Mutational analysis of an antibody Fv against a bacterial nucleotidyltransferase domain

The target was a bacterial polymerase beta nucleotidyltransferase domain-containing protein.

Target sequence: MLDIENYQRKIISICQKYRVKSLSIFGSALTEHFNESSDVDFLIELEGAVDGIKRYMNVKFELEELFSRPVDLVMPKSLKNSRIKEYIFSNIKTVYAS

Starting Fv, numbered sequentially along each of VH and VL: VH: QVQLQESGPGLVKPSETLSLTCTVSGGSISNRLYQWGWIRQPPGKGLEWIGSIDGSGSTNYNPSLKSRVTISVDTSKNQFSLKMNSMTAADTAVYYCARVRKLPLSRSYDRYELVVDYWGQGTLVTVSS VL: QSALTQPPSVSGAPGQRVAISCTGSSANIGAGAAVHWYQQLPRTAPKLLIYGYGIRRSGVPDRFSGSQSGTSASLVITGLQPEDEADYFCQSWDVSTGSVVFGTGTKVTVL

The predicted pose of the binder on its target:
């Protein structure tokens, strides 16, 4: 299980810099199966559309630097399968909300 | 913090093969976020990409050098190496080994760019005529 | 294959603003590839200064900033300091060759 609290200040700083509306962790990082080969999965919503692609990529790059591992950023509107969406939202931990 | 140390001869005869090794400490060469690369700089001149390799052996080479360059990795020694054939005076340069960061262009990491994240101190290789 | 084009040199007095241009093509910067910047102090290895779409590396002063638009990028140094005297290289990704491409380099002189 990832100790997300150790990263909280830096996560807040990244989210404020790129105008992130919300950031939530999900997946293996919340379980005892999390290990050195695990990715870190986030659900992300950005504030506004201006420079959205560049802001999305920079958040990904800075989180990967922070965790020293691959990070997947999933936007809620990209989730088309209602069963998968429902499962993810039932199993998340919000780490930032503006 | 990661440290990179180049080793190899500082002098190479024309037409012979350059062989350099980079020893990585303070981090695993198998980390999926990184590749391991070589860049060179002729004295007083700019930077030229040679290529990189990841922990699985997948390579990226400068197309203009590809025919005479081989980069390899030895995960058991936490090392990677450069071989460059048919050396000439034009190949005289400082050679840097480097940690190269993958910057993914998609969520699946099947497309990415590269950025040079950390540089070794460099080693001068002179090709004597 | 072709390098990104930078001016050979720029200069400024302490406290002034200098800007370094980096001009590419539709095959690299114009394709949306990020532009990274390296500082090379005299007789030292380069070090990463700015990466991604304007991310300052940890420990890099706020007076350094990077931006890009179209086929070009710019590194701006405000409040120029004597220790900023160095060579600066931009770098991007060329989608046509699938390879790293460096800029030609710019010497910054502090007057």
């Amino acid at each position: 299980m990832l100790d997300i609290e150790n990263y909280q200040r830096k996560i807040i700083s990244i989210c404020q810099k790129y105008r992130v509306k919300s950031l939530s962790i999900f997946g293996s990082a919340l379980t005892e199966h999390f290990n050195e080969s695990s990715d870190v999965d986030f659900l992300i919503e950005l504030e506004g559309a201006v420079d959205g692609i560049k802001r999305y990529m920079n958040v990904k790059f800075e989180l990967e630097e922070l965790f020293s591992r691959p990070v997947d950023l999933v936007m809620p509107k990209s989730l088309k399968n209602s069963r998968i969406k429902e499962y993810i939202f039932s199993n998340i931990k919000t780490v930032y909300a503006s | 913090q990661v440290q990179l140390q180049e080793s190899g001869p500082g002098l190479v005869k024309p037409s012979e093969t350059l062989s350099l090794t980079c020893t990585v400490s303070g981090g695993s060469i198998s980390n999926r976020l990184y590749q391991w690369g070589w860049i060179r700089q002729p004295p007083g001149k700019g930077l030229e990409w040679i290529g990189s390799i990841d922990g699985s052996g997948s390579t990226n080479y400068n197309p203009s050098l590809k025919s005479r360059v081989t980069i390899s990795v030895d995960t058991s020694k936490n090392q990677f190496s450069l071989k460059m054939n048919s050396m000439t005076a034009a190949d005289t340069a400082v050679y840097y080994c480097a940690r190269v960061r993958k910057l993914p262009l998609s969520r699946s990491y099947d497309r990415y760019e590269l950025v040079v994240d950390y540089w070794g101190q460099g080693t001068l290789v002179t090709v004597s005529s | 294959q072709s390098a990104l084009t930078q001016p050979p040199s720029v200069s400024g007095a302490p406290g002034q603003r200098v800007a370094i241009s980096c001009t590419g093509s539709s095959a690299n910067i114009g394709a949306g590839a990020a532009v990274h910047w390296y500082q090379q102090l005299p007789r030292t290895a380069p070090k990463l200064l700015i990466y991604g779409y304007g991310i300052r590396r940890s420990g890099v002063p706020d007076r350094f900033s990077g931006s890009q638009s179209g086929t070009s990028a710019s590194l701006v140094i405000t409040g120029l300091q004597p220790e900023d005297e160095a060579d600066y290289f931009c770098q991007s990704w060329d989608v046509s060759t699938g390879s790293v491409v460096f800029g030609t380099g710019t010497k910054v002189t502090v007057l």

All structures and effects reported here were computed rather than measured, with each effect resting on an assessment of the modelled interface.

1. VH Y112S left predicted binding essentially unchanged from the starting Fv, which remained the reference (the best design so far). Neither the tyrosine nor the smaller serine at this CDR-H3 position made a stable contact with the target.

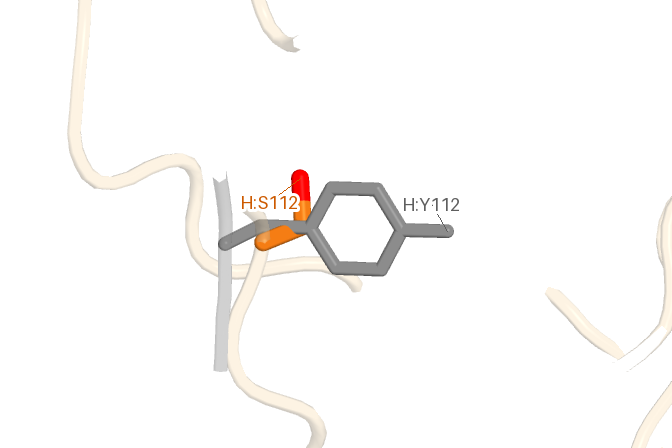
VH Y112S, with the old side chain in gray and the new in orange; target residues, blue in the close-ups, are too distant to be drawn here. Only one of the repeated predictions is pictured each time, with dashes for its possible hydrogen bonds; the text goes by what most predictions agree on, which may be fewer bonds.

2. VH R107Y was predicted to be neutral and was not retained. Neither residue at this CDR-H3 position engaged the target consistently. The adjacent VH Ser106 gained packing against target Met57, without evident benefit.

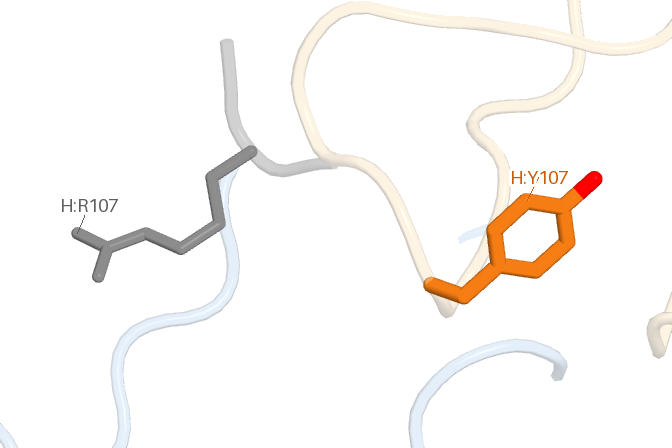
VH R107Y, with the old binder superposed on the new pose and no target residue near enough to draw.

3. VL Y51W improved predicted binding, and the mutant became the reference. The framework tyrosine had hydrogen-bonded to and packed against target Glu65. Tryptophan lost the hydrogen bond but kept the packing and also reached target Phe61. Elsewhere, VL Gln68 gained a backbone hydrogen bond to target Lys54, while VL Arg57 lost its salt bridge to Glu65. Covering Phe61 with the larger ring may have outweighed the polar losses.

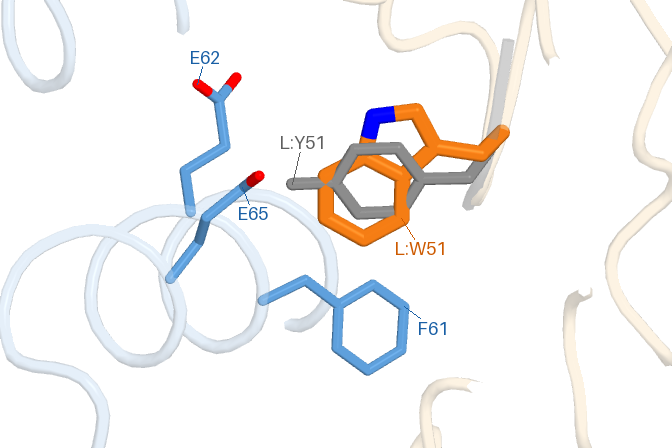
VL Y51W with target Phe61, Glu62 and Glu65.

4. VL I55P ranked far lower than the reference. In CDR-L2, isoleucine had rested on target Asn58, Phe61 and Glu62, whereas proline reached only Asn58. VL Tyr53 also lost target Lys54, and VH Tyr109 lost target Glu64 and Pro70. New polar contacts from VH Tyr34 and Arg101 to target Glu65 did not compensate. Proline's short reach and constrained backbone may both have contributed.

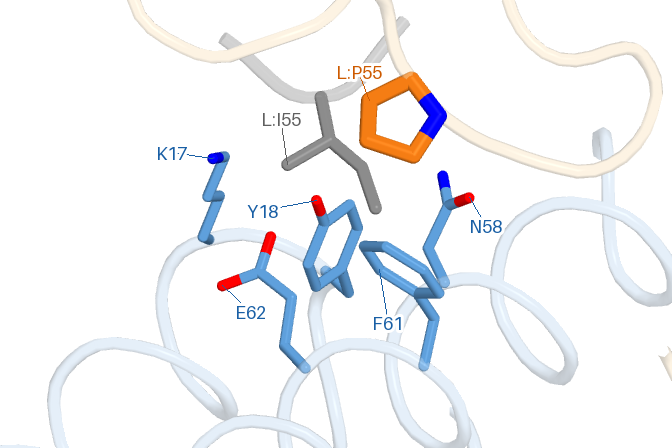
VL I55P with target Lys17, Tyr18, Asn58, Phe61 and Glu62.

5. VL Y53V sharply reduced predicted binding. This CDR-L2 tyrosine had lain across target Lys54, Met57 and Phe61 and formed a backbone hydrogen bond to Asn58. The mutant could not be placed reliably on the target, so its contacts were unknown. Valine was probably too small to replace the ring along this helical surface.

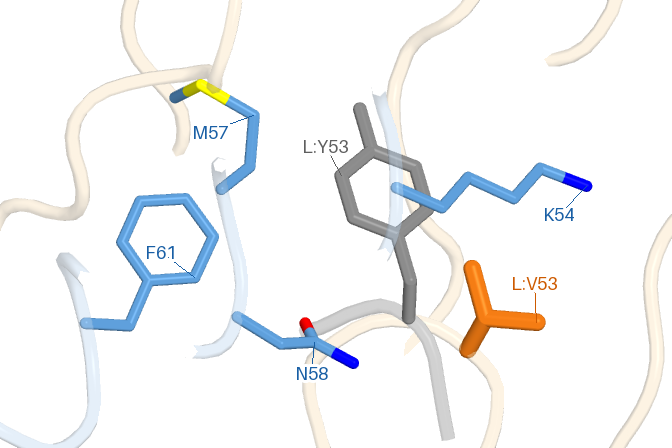
VL Y53V superposed on the earlier pose, with target Lys54, Met57, Asn58 and Phe61.

6. VH R101H was predicted to be strongly deleterious. The CDR-H3 arginine had formed a salt bridge with target Glu64 and a hydrogen bond to the backbone of Phe61. Histidine, which is shorter and mostly uncharged at neutral pH, held no lasting contact. Both reach and positive charge appeared to matter here.

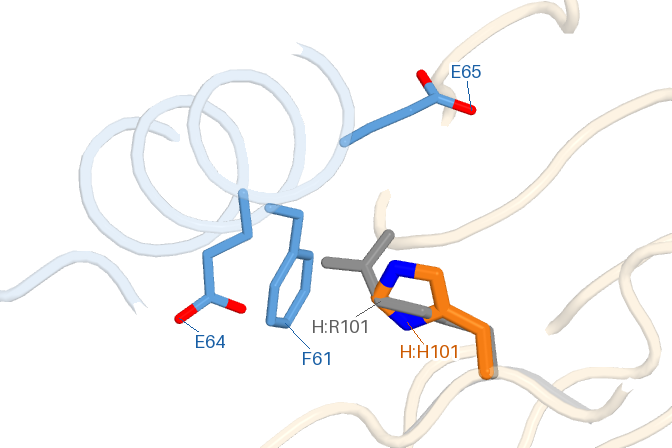
VH R101H with target Phe61, Glu64 and Glu65.

7. VH L33V ranked far below the reference. Leucine in CDR-H1 had fitted against target Glu64, Ser68, Arg69 and Pro70, where a helix gives way to a loop. No dependable pose emerged with valine. Although also hydrophobic, it is shorter and branches nearer the backbone, so it may not have filled the same space.

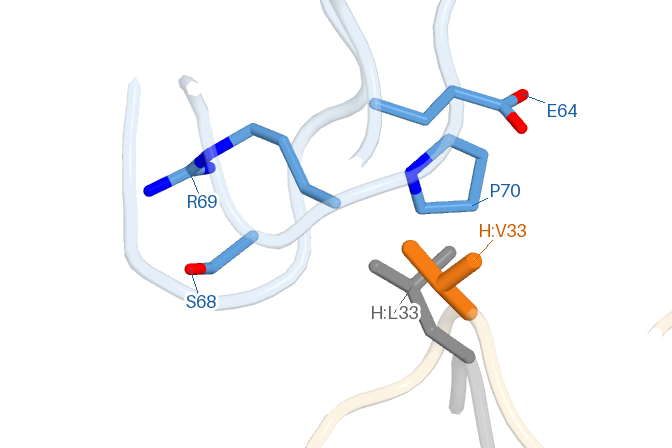
VH L33V with target Glu64, Ser68, Arg69 and Pro70.

8. With VH L103P, predicted binding was greatly reduced. The CDR-H3 leucine had packed against target Phe61, but proline made no persistent contact. VH Ser106 and Ser108 now met target Tyr56, and VH Tyr109 exchanged target Glu64 and Pro70 for Ile53. These changes suggested that the loop had shifted along the target.

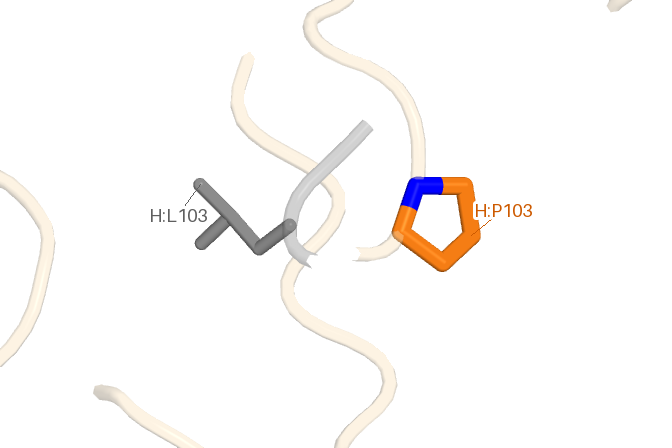
VH L103P, with the old binder superposed on the new pose and no target residue within drawing range.

9. VH L103F was predicted to be highly deleterious. Phenylalanine still contacted target Phe61, and VH Pro104 gained target Met57. However, the reference's salt bridge from VH Arg107 to target Asp72 was lost, as were the contacts of VH Tyr109 with Pro70 and VL Gln68 with Lys54. The bulkier ring may have preserved the local contact at the expense of the surrounding fit.

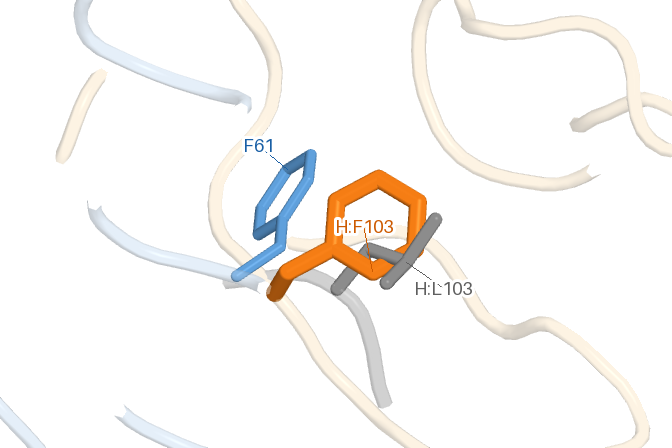
VH L103F with target Phe61.

10. VH L103V also ranked far lower. Valine maintained packing on target Phe61, yet VH Tyr109 lost its hydrogen bond to target Glu64 and its packing on Pro70. All three replacements of Leu103 had separated Tyr109 from Pro70, suggesting that leucine's particular shape helped position CDR-H3 and that hydrophobicity alone was insufficient.

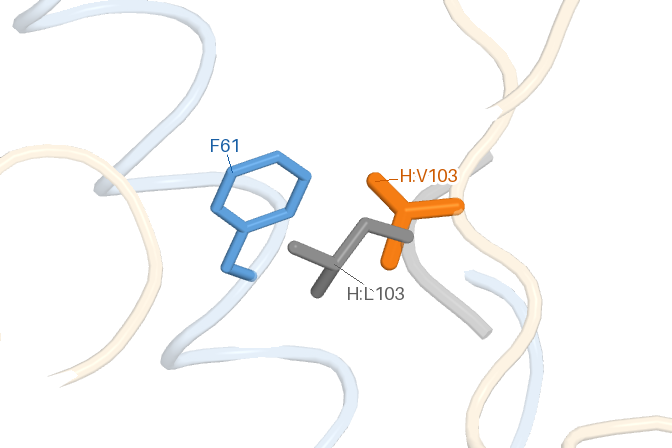
VH L103V with target Phe61.

11. VL Y53I caused a large reduction in predicted binding. Isoleucine kept the tyrosine's contacts with target Lys54, Met57 and Asn58 but missed Phe61. The VH Arg107 salt bridge to target Asp72 and the VL Gln68 bond to Lys54 also disappeared, while VH Asn31 gained a hydrogen bond to the target Ser68 backbone. Together with the valine mutant, this pointed to a need for a broad ring spanning the patch.

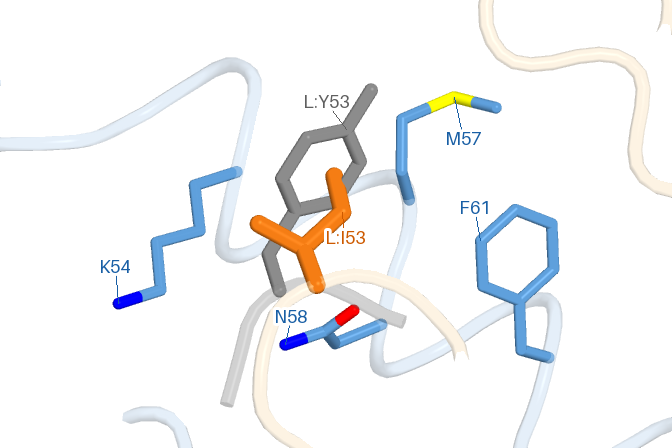
VL Y53I with target Lys54, Met57, Asn58 and Phe61.

12. VH R32Y ranked lower than the reference. The CDR-H1 arginine had paired with target Asp39, hydrogen-bonded to the Ser37 backbone and packed against Ser37 and Pro70. Tyrosine sustained none of these contacts, and VH Leu33 lost target Glu64, although VL Tyr53 gained packing on Asn58. An uncharged ring was probably a poor match for this acidic target loop.

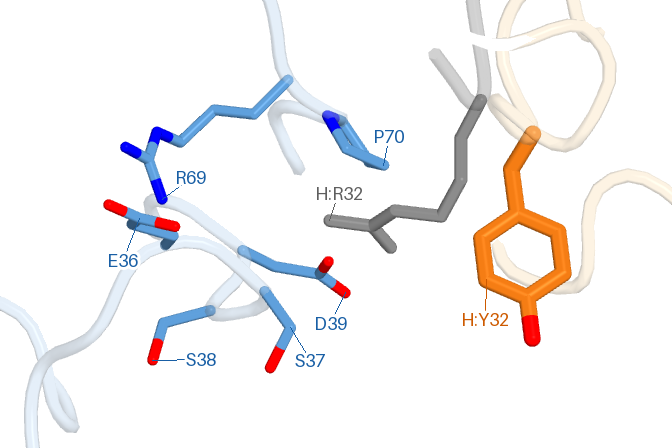
VH R32Y with target Glu36, Ser37, Ser38, Asp39, Arg69 and Pro70.

13. Predicted binding was severely reduced by VL I55T. The mutant's pose was too uncertain to show what replaced isoleucine's packing on target Asn58, Phe61 and Glu62. Threonine shares isoleucine's branching but is smaller and polar. As with proline, the loss of nonpolar reach was a plausible cause.

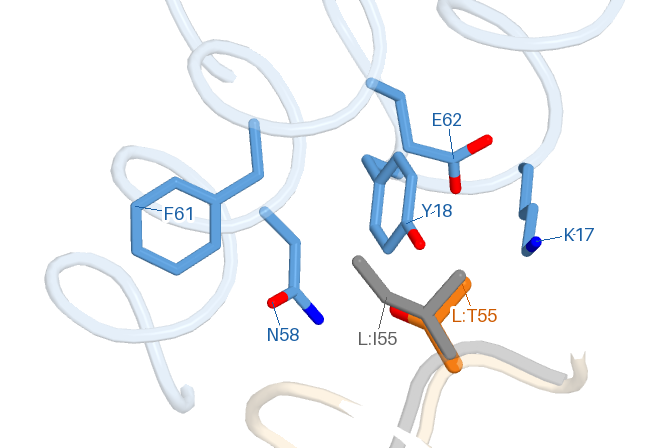
VL I55T superposed on the earlier pose, with target Lys17, Tyr18, Asn58, Phe61 and Glu62.

14. VH P104Y was predicted to be beneficial and joined VL Y51W in the new reference. Proline in CDR-H3 had contacted target Lys60, whereas tyrosine packed against target Pro70. VH Tyr109 traded its hydrogen bond to target Glu64 for a hydrogen bond and packing with Asp39, and VL Ile55 lost Phe61. Aromatic rings pack well on proline, which may explain the gain, although a less constrained loop could also have helped.

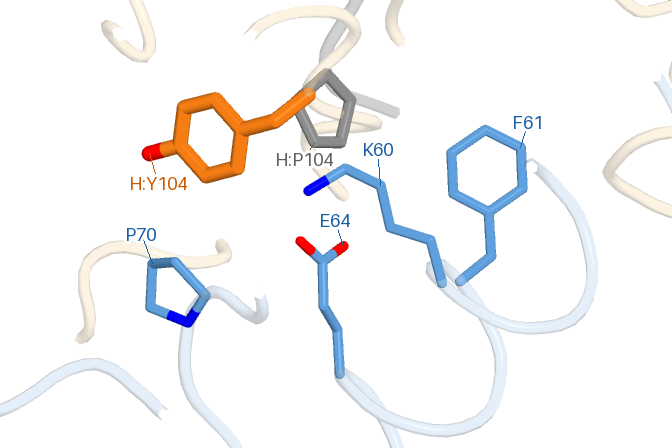
VH P104Y with target Lys60, Phe61, Glu64 and Pro70.

15. VL S99A ranked about level with the reference and was not adopted. Neither serine nor alanine at this CDR-L3 position had a stable target contact, consistent with a dispensable hydroxyl group.

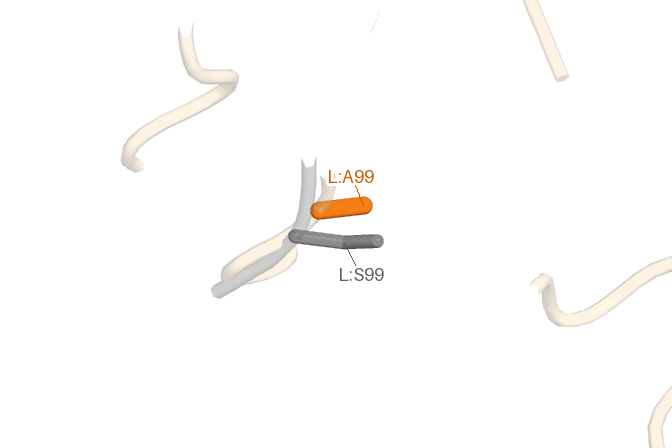
VL S99A, with no target residue close enough to appear.

16. VH R32W reduced predicted binding. Tryptophan packed against target Ser68, Arg69 and Pro70 but lacked arginine's bonds to Ser37 and Asp39. VH Leu33 lost target Glu64 and Ser68, and VH Tyr104 lost Pro70, despite new polar contacts from VH Arg101 to Glu65 and VH Tyr109 to Lys60 and Glu64. Neither aromatic residue tried at position 32 appeared able to replace the charge pairing.

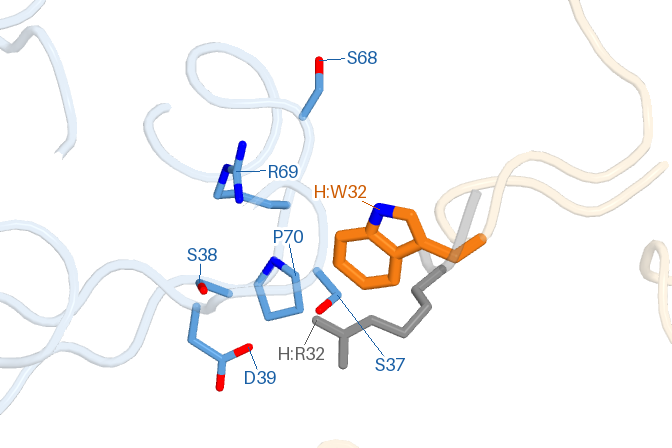
VH R32W with target Ser37, Ser38, Asp39, Ser68, Arg69 and Pro70.

17. VL A34L was predicted to be neutral, and the reference stood. Unlike alanine, leucine at this CDR-L1 position reached target Phe61. However, VL Tyr53 lost Phe61, VL Gln68 lost its bond to target Lys54, and VH Asp117 approached the like-charged target Glu65. These changes may have cancelled the added packing.

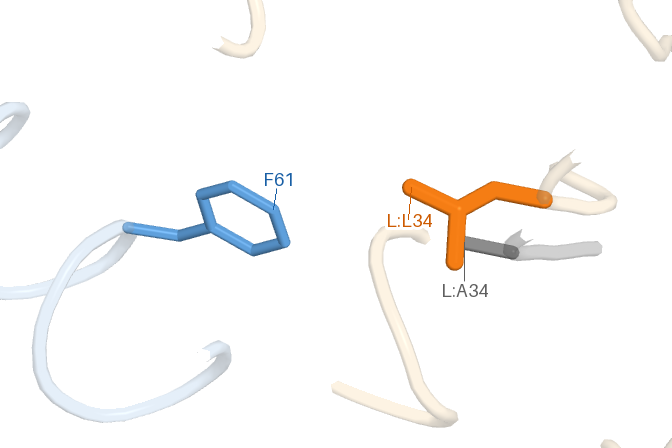
VL A34L with target Phe61.

18. VH R101I ranked far lower and yielded no reliable model of the complex. Isoleucine's side chain could supply neither arginine's salt bridge to target Glu64 nor its hydrogen bond to the Phe61 backbone. As with histidine, the result suggested a requirement for a long, positively charged donor.

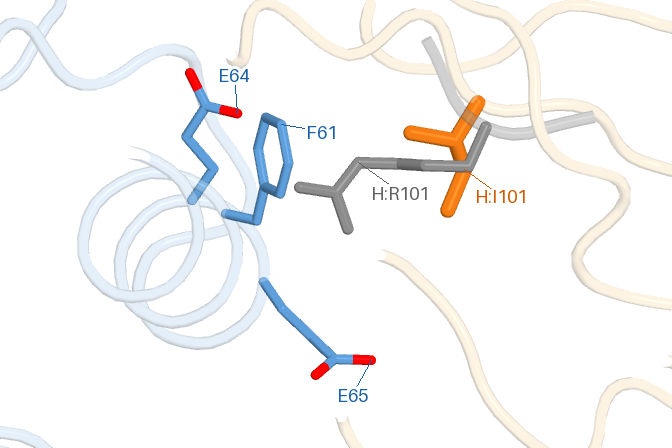
VH R101I superposed on the earlier pose, with target Phe61, Glu64 and Glu65.

The best design carried VH P104Y and VL Y51W. It ranked far higher than the starting Fv, and its interface was modelled with confidence.

Final sequence: VH: QVQLQESGPGLVKPSETLSLTCTVSGGSISNRLYQWGWIRQPPGKGLEWIGSIDGSGSTNYNPSLKSRVTISVDTSKNQFSLKMNSMTAADTAVYYCARVRKLYLSRSYDRYELVVDYWGQGTLVTVSS VL: QSALTQPPSVSGAPGQRVAISCTGSSANIGAGAAVHWYQQLPRTAPKLLIWGYGIRRSGVPDRFSGSQSGTSASLVITGLQPEDEADYFCQSWDVSTGSVVFGTGTKVTVL

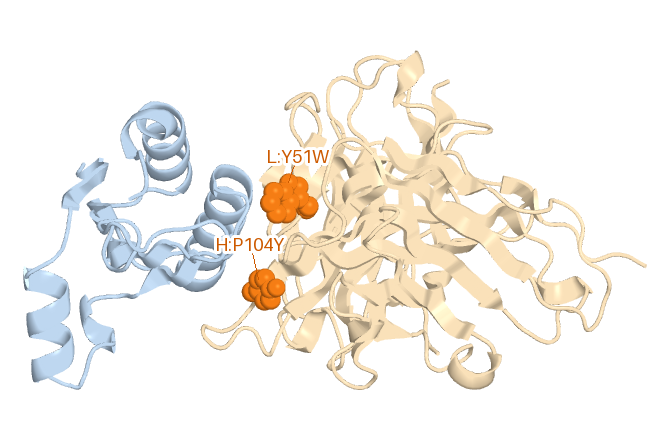
The final complex, with the target in pale blue, the binder in pale orange and the side chains that differ from the start as orange spheres.

The predictions favored a binder that covered two neighboring parts of this target. On the helix around Phe61, they favored aromatic rings at VL 51 (tryptophan, against Phe61 and Glu65) and VL 53 (tyrosine, spanning Lys54 to Phe61), with isoleucine at VL 55 against Asn58 and Glu62 and leucine at VH 103 against Phe61. Around target Pro70, they favored leucine at VH 33 and tyrosine at VH 104, accompanied by VH Tyr109, which also bonded to Asp39. Arginines at VH 32 and VH 101 supplied the reach and charge to pair with target Asp39 and Glu64. VH Arg107 paired with Asp72 in the final model, but was mutated only before that contact appeared.

The predictions disfavored replacing VH Arg32 or Arg101 with uncharged residues, shrinking VH Leu33, VL Tyr53 or VL Ile55, and changing the shape of VH Leu103 even when its contact survived. Mutations at positions off the interface brought no predicted gain. Both improvements instead came from placing a larger aromatic side chain where the binder already met the target, within reach of Phe61 or Pro70.